# A nanobody against Xylaria Ten1

The surface this nanobody covers on Ten1, a subunit of the CST complex from Xylaria, is a stretch of β-strands bordered by loops, where aromatic, aliphatic and polar side chains lie close together. All structures and mutation effects described here are computed, not measured.

Ten1 sequence: MSNGPLPSERTLLSALCKKQIGDKVRFLGCVTDYSTHSGQITLKHRCPKEDGDIEALVDVNLLLKSLKSEQTDLGQWIHVIGYITFLNRTSSSSKITPRVGVQALVLWIARDLDLGTYEKSMLADAN

Starting nanobody: QVQLQESGGGLVQPGGSLRLSCAASGTIFRNVALGWYRQAPGKERELVASIITPRITQYAESVEGRFTISRDNVKNTLYLQMNSLKPEDTAMYYCRDFADDSWGQGTQVTVSS

The two are predicted to dock like this:
Amino acid sequence: MSNGPLPSERTLLSALCKKQIGDKVRFLGCVTDYSTHSGQITLKHRCPKEDGDIEALVDVNLLLKSLKSEQTDLGQWIHVIGYITFLNRTSSSSKITPRVGVQALVLWIARDLDLGTYEKSMLADAN
Amino acid sequence: QVQLQESGGGLVQPGGSLRLSCAASGTIFRNVALGWYRQAPGKERELVASIITPRITQYAESVEGRFTISRDNVKNTLYLQMNSLKPEDTAMYYCRDFADDSWGQGTQVTVSS
């Protein structure tokens, strides 16, 4: 009998497009937009050795009662654990940035973040 | 994108039950994450329940244990079973594909004595 949630997979934001709907992920991103109207946070993380410009659209509507204003400030770096909800991979025919949807279960501020160390760790894990 | 149509709302007394339906036209529900949202007058829209895959569901704390989200892939229909209804559940209810930026008309649920 299984009572706990499945472990999340540490994933670069740029690699979210390679996941499947329902995958549980943990990733880091920088807040570039927050829509209080829809409860959506837009996150980006351009890794120097990664191609592409992918947005993670993070639905925080389950978290609204606990969400603190600093967690949604533009420019803030936050960690997210959540489920992939959609994958929009077909944007080559237009100038629309590829987007991946995530329903957030948990998010927290990346305090004392060393972005370079994070990126090296994640790229080393991916081989 | 599919077009989604909500139905099944109505007036009900506290403690009662309703079952909301959301019918798809066009492409069916396979491999899509869906959710039910609600909006009460003067309040922000909130997520009530989601079904990410047939086996992964999430609920707002305020409805957990009372509401059940499900879908029927044969009928291409999303459901929200709402039990033990309270006046606080009064709202317009919407179903939504998580990839969709638009909202339909919704179905009104009113819980009053």

Both chains are numbered sequentially, without an antibody numbering scheme. At the start, the binder's CDR2 lies over Ten1's Gly22, Tyr83, Gln103 and Leu105, and CDR3 meets Asp59, Thr85 and Phe86. Framework residues reach Asp59, Asn61 and Leu62. Each variant is built on the incumbent, the best design so far, and compared with it.

## CDR2 and the CDR1 edge

S50Y, in CDR2, is predicted to diminish binding sharply. Ser50 hydrogen-bonds to Ten1's Gln103, whereas the tyrosine variant has no reliable docked position. An aromatic ring may simply be too large for the space serine occupies.

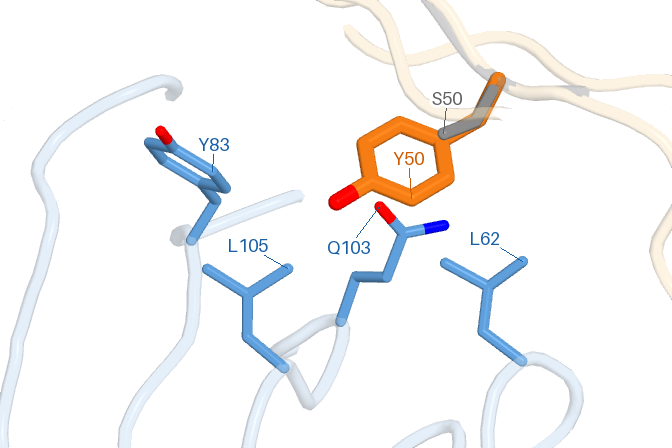
S50Y laid onto the earlier design's pose near Ten1's Leu62, Tyr83, Gln103 and Leu105, with the old side chain gray, the new one orange and target residues blue. Each close-up shows one of several predicted models, with close polar atoms joined by dashes; some don't hold up in repeat predictions, and the text doesn't count them.

For I56H, also in CDR2, the predicted effect is strongly negative. Ile56 rests against Ten1's Gly22 and Tyr83, and with histidine the binding mode becomes uncertain. A flat, polar ring is probably a poor substitute for branched hydrocarbon here.

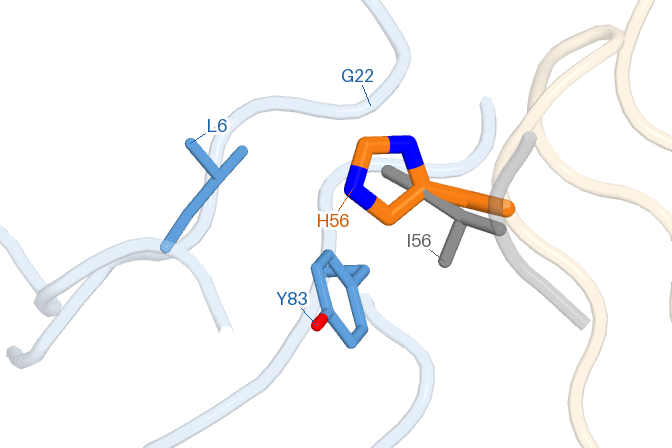
I56H beside Ten1's Leu6, Gly22 and Tyr83.

The CDR1 mutation N31R is predicted to diminish binding severely. Asn31 only grazes Ten1's Ile21, yet the arginine variant cannot be placed with confidence. So faint a contact does not explain the loss.

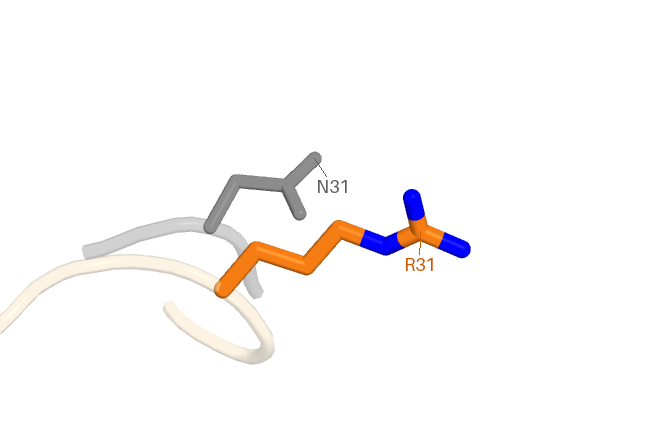
N31R laid onto the earlier design's pose, with no target residue close enough to draw.

Pairing S50P with I56V in CDR2 has a strongly negative predicted effect. No dependable complex emerges. Proline removes the hydroxyl that bonds to Ten1's Gln103 and constrains the backbone, while valine shortens the side chain against Gly22 and Tyr83. Either or both could be responsible.

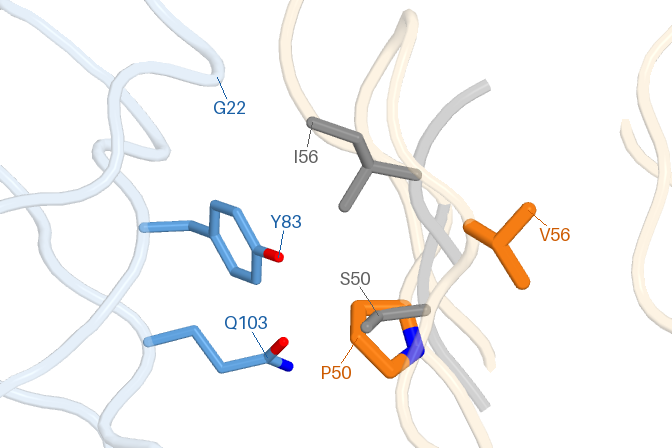
S50P and I56V laid onto the earlier design's pose near Ten1's Gly22, Tyr83 and Gln103.

N31Y, in CDR1, leaves predicted binding essentially unchanged. Tyrosine brushes Ten1's Ile21 as lightly as asparagine does, so bulk alone seems not to be arginine's problem. The starting design remains the incumbent.

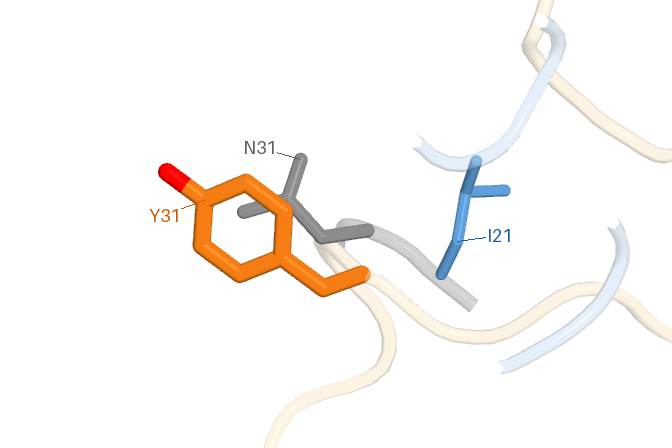
N31Y beside Ten1's Ile21.

Y59F, in CDR2, is predicted to boost binding. Both rings make only glancing contact with Ten1's Leu62, but the binder's Ile52 now also packs against Thr85 and Gln103. Removing the hydroxyl may help indirectly, by letting CDR2 settle differently. This variant becomes the incumbent.

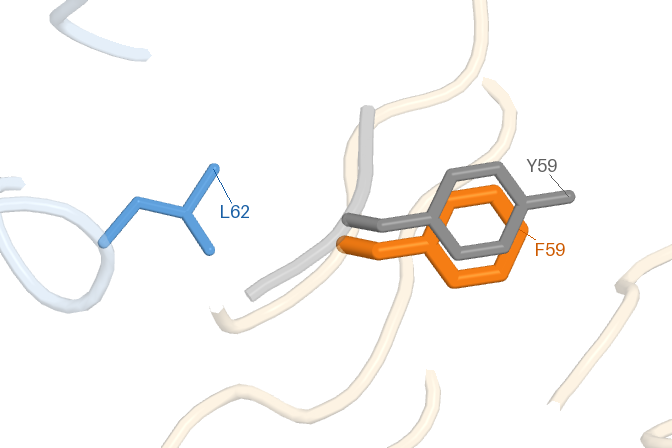
Y59F beside Ten1's Leu62.

The predicted effect of the neighboring Q58E is negative. Gln58 lies against Ten1's Leu62, Gln103 and Leu105; glutamate keeps Leu105 but trades the others for Tyr83. The binder's Ile52 also loses Thr85 and Gln103. A charge is probably costly on this largely nonpolar patch.

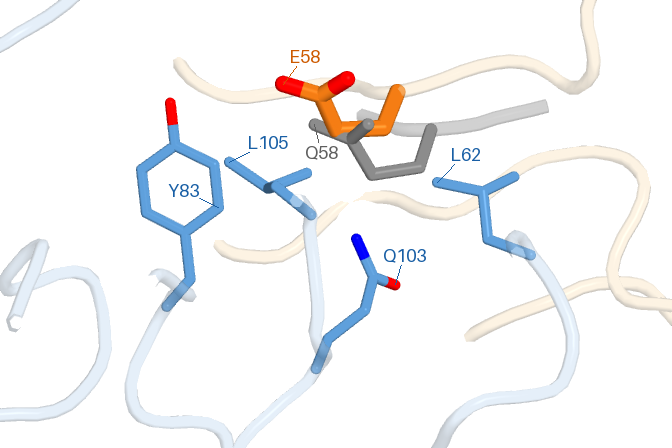
Q58E with Ten1's Leu62, Tyr83, Gln103 and Leu105.

## CDR3 and the strand face

In CDR3, D101Y is predicted to diminish binding. Asp101 hydrogen-bonds to Ten1's Ser92, while tyrosine instead bonds to Gln40 and packs against it and Leu57. These new contacts apparently fail to offset the loss of the old bond and of the contact between the binder's Ile52 and Ten1's Gln103.

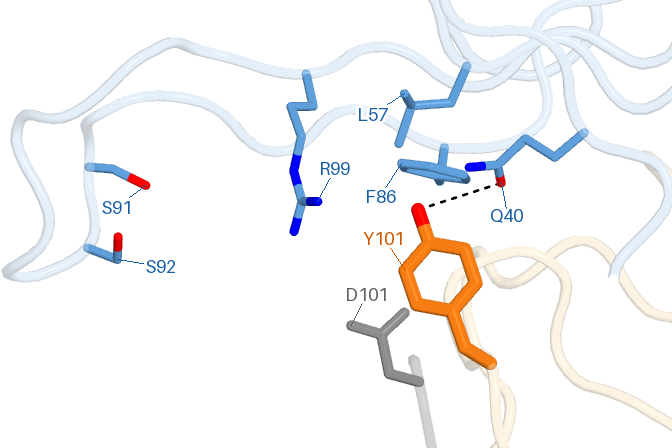
D101Y among Ten1's Gln40, Leu57, Phe86, Ser91, Ser92 and Arg99.

Combining N31Y in CDR1 with F98Y in CDR3 gives a large negative predicted effect. Tyr31 still just skims Ten1's Ile21. Phe98 packs against Thr85, Phe86 and Gln103, but Tyr98 retains only Thr85, and the binder's Ile52 loses Gln103. The thinner packing may explain the drop, though this pair cannot establish what F98Y does alone.

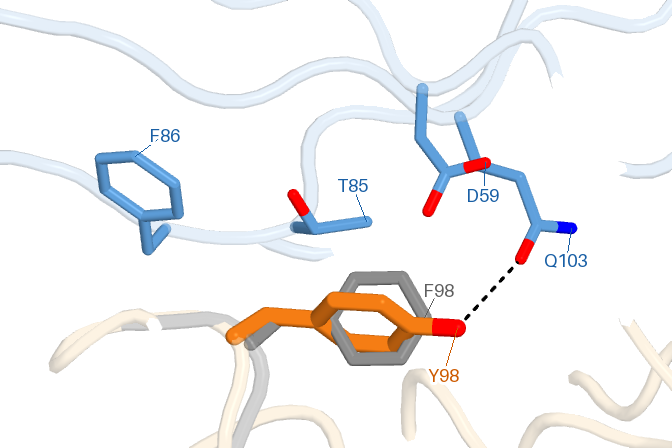
F98Y with Ten1's Asp59, Thr85, Phe86 and Gln103.

S50R, back in CDR2, is predicted to diminish binding greatly. Serine's hydrogen bond to Ten1's Gln103 gives way to an unsettled complex. As with tyrosine, lack of room is a plausible cause.

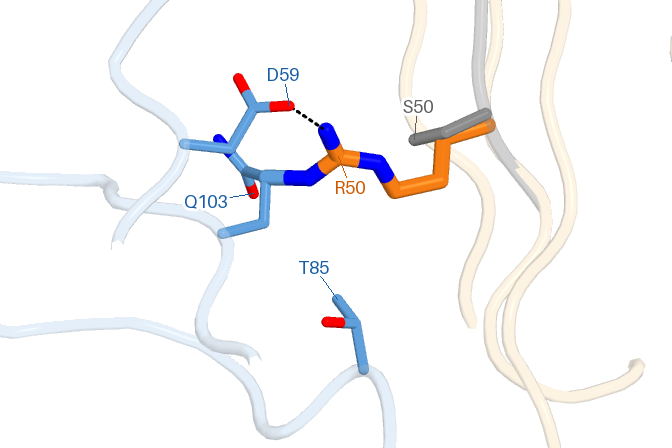
S50R near Ten1's Asp59, Thr85 and Gln103.

With A99F in CDR3, the predicted effect is negative. Phenylalanine touches the same Ten1 residues as alanine, Phe86 and Arg89, while the binder's Ile52 loses Thr85 and Gln103. The larger side chain may nudge the nanobody off the strands. The incumbent still carries only Y59F.

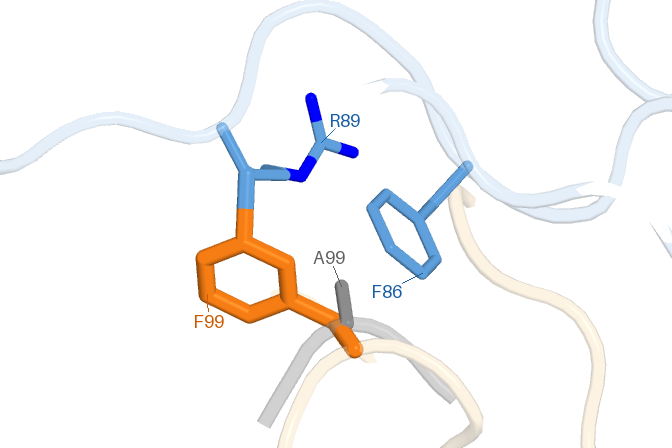
A99F against Ten1's Phe86 and Arg89.

## Around Ten1's Tyr83 and Gln103

Together, the CDR2 mutations P54D and Q58L are predicted to boost binding. Neither proline nor aspartate at 54 holds a steady target contact. Leu58 keeps Ten1's Gln103 and Leu105 and exchanges Leu62 for Tyr83, while the binder's Ile52 loses Gln103. Leucine plausibly suits this hydrophobic patch better than glutamine or glutamate, but its contribution cannot be separated from that of P54D. Both mutations enter the incumbent.

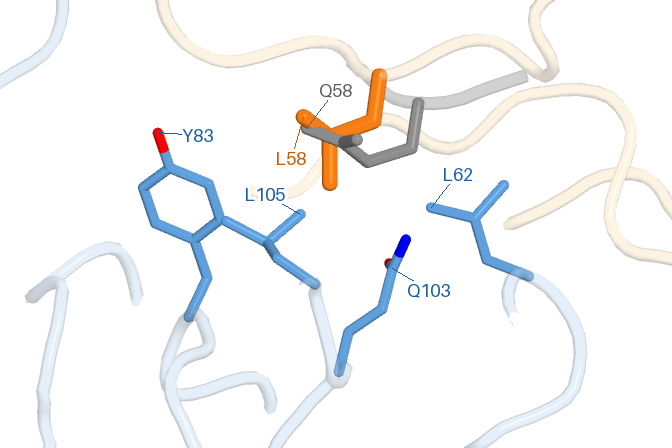
Q58L with Ten1's Leu62, Tyr83, Gln103 and Leu105.

I28T, in CDR1, has a neutral predicted effect. Neither side chain engages Ten1 consistently, which fits the indifference to polarity, and Ile28 stays.

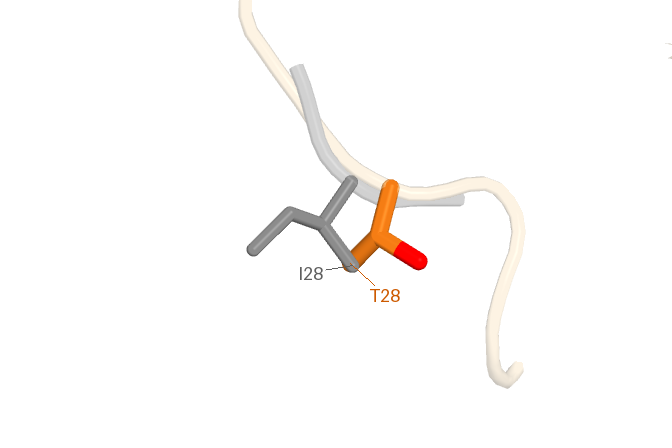
I28T with the old binder laid onto the new pose and no target residue close enough to draw.

For F98Y alone, in CDR3, the predicted effect is positive. Phe98 in this incumbent packs against Ten1's Asp59, Thr85, Phe86 and Gln103. Tyrosine gives up Phe86 but adds a hydrogen bond to Gln103, whose bond to the binder's Ser50 disappears. The ring may gain by supplying both packing and a polar partner. The earlier Tyr98 variant lacks this bond, carries N31Y and has neither P54D nor Q58L, so the benefit appears to depend on context. F98Y joins the incumbent.

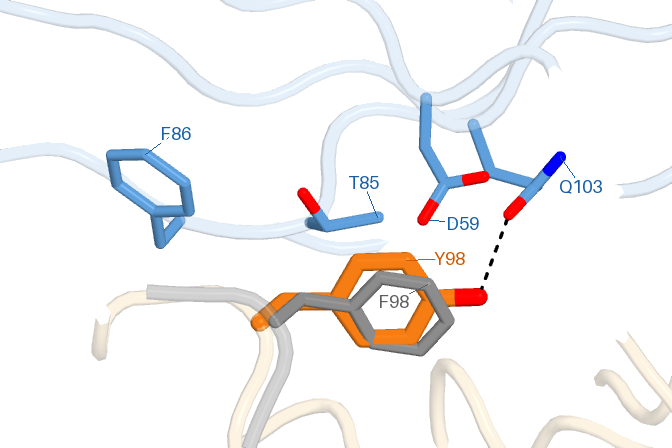
F98Y among Ten1's Asp59, Thr85, Phe86 and Gln103.

## CDR2 and the rim of the site

Reverting a CDR2 position with F59Y makes no clear difference to predicted binding. Either ring only brushes Ten1's Leu62. Phenylalanine's earlier advantage thus seems tied to the earlier sequence, though the incumbent keeps it.

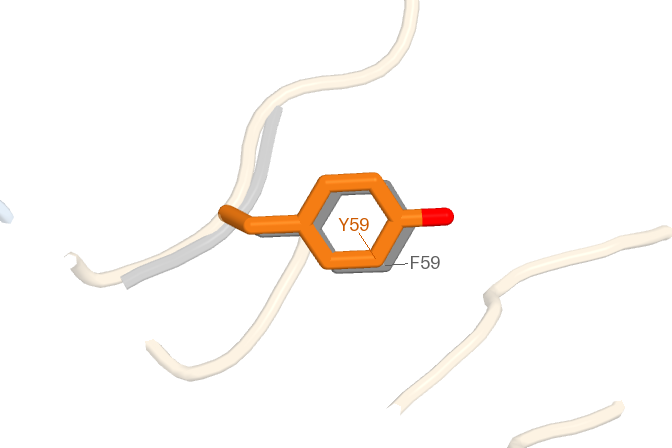
F59Y, with no target residue close enough to draw.

I56F, also in CDR2, is predicted to diminish binding. Isoleucine covers Ten1's Gly22 and Tyr83, whereas phenylalanine touches only Tyr83, and the binder's Ile52 loses its own contact with that ring. Considered alongside histidine, this suggests that shape matters here as well as hydrophobicity.

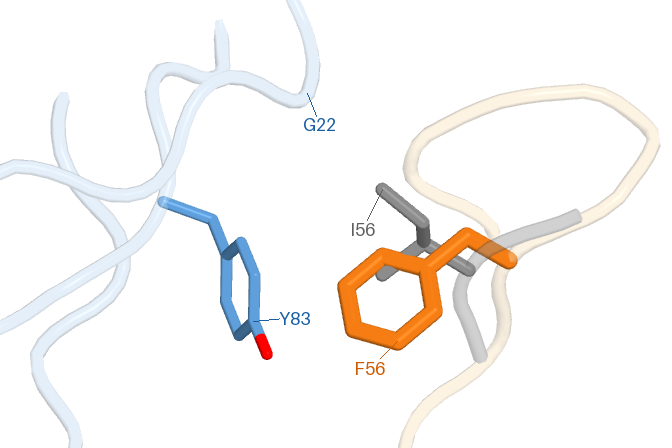
I56F beside Ten1's Gly22 and Tyr83.

The predicted effect of F59W in CDR2 is neutral. In place of phenylalanine's light touch on Ten1's Leu62, tryptophan packs against Met1 and forms a backbone-to-backbone hydrogen bond with it. The binder's Asp101 also gains a salt bridge to Ten1's Arg99. Contacts with a probably mobile chain end may be worth little, and the incumbent stands.

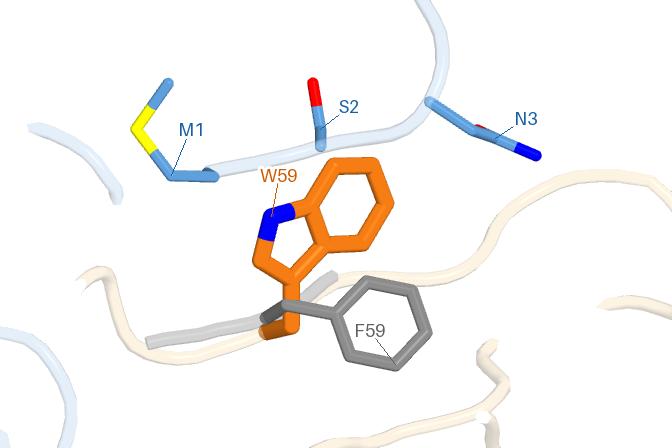
F59W near Ten1's Met1, Ser2 and Asn3.

## The assembled interface

The best design carries P54D, Q58L, Y59F and F98Y. It is predicted to bind far better than the starting nanobody, and its interface is modelled with confidence.

Final nanobody: QVQLQESGGGLVQPGGSLRLSCAASGTIFRNVALGWYRQAPGKERELVASIITDRITLFAESVEGRFTISRDNVKNTLYLQMNSLKPEDTAMYYCRDYADDSWGQGTQVTVSS

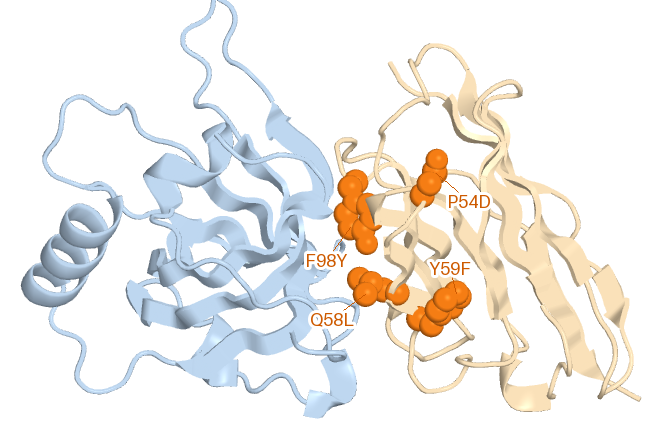
The final complex, with Ten1 pale blue, the binder pale orange and side chains that differ from the start as orange spheres.

## What Ten1 wants from a binder

The predictions favor aliphatic side chains around Ten1's Tyr83. The binder's Ile52, Ile56 and Leu58 all meet this ring, with Ile56 extending to Gly22 and Leu58 to Leu105. Support for Leu58 comes only in combination with Asp54. In CDR3, they favor a small residue at 99 against Ten1's Phe86, and an aromatic at 98 over Asp59 and Thr85, with tyrosine preferred when it can hydrogen-bond to Gln103.

Other contacts in the final model are untested by mutation. Ten1's Asp59 takes a hydrogen bond from the binder's Tyr37 and a salt bridge from Arg96. The binder's Leu47 packs against Ten1's Asn61 and Leu62 and forms a backbone hydrogen bond with Asn61, while Ala33 meets Thr85 and Thr53 meets Ile21.

On the binder, the predictions favor keeping Ser50, probably for its size, since its hydrogen bond proves dispensable. They argue against large side chains at 50, rings at 56, glutamate at 58, phenylalanine at 99, tyrosine at 101 and arginine at 31, and against the N31Y and F98Y pair in the background tried. Position 28 tolerates threonine, and position 59 accepts phenylalanine, tyrosine or tryptophan once the other mutations are in place.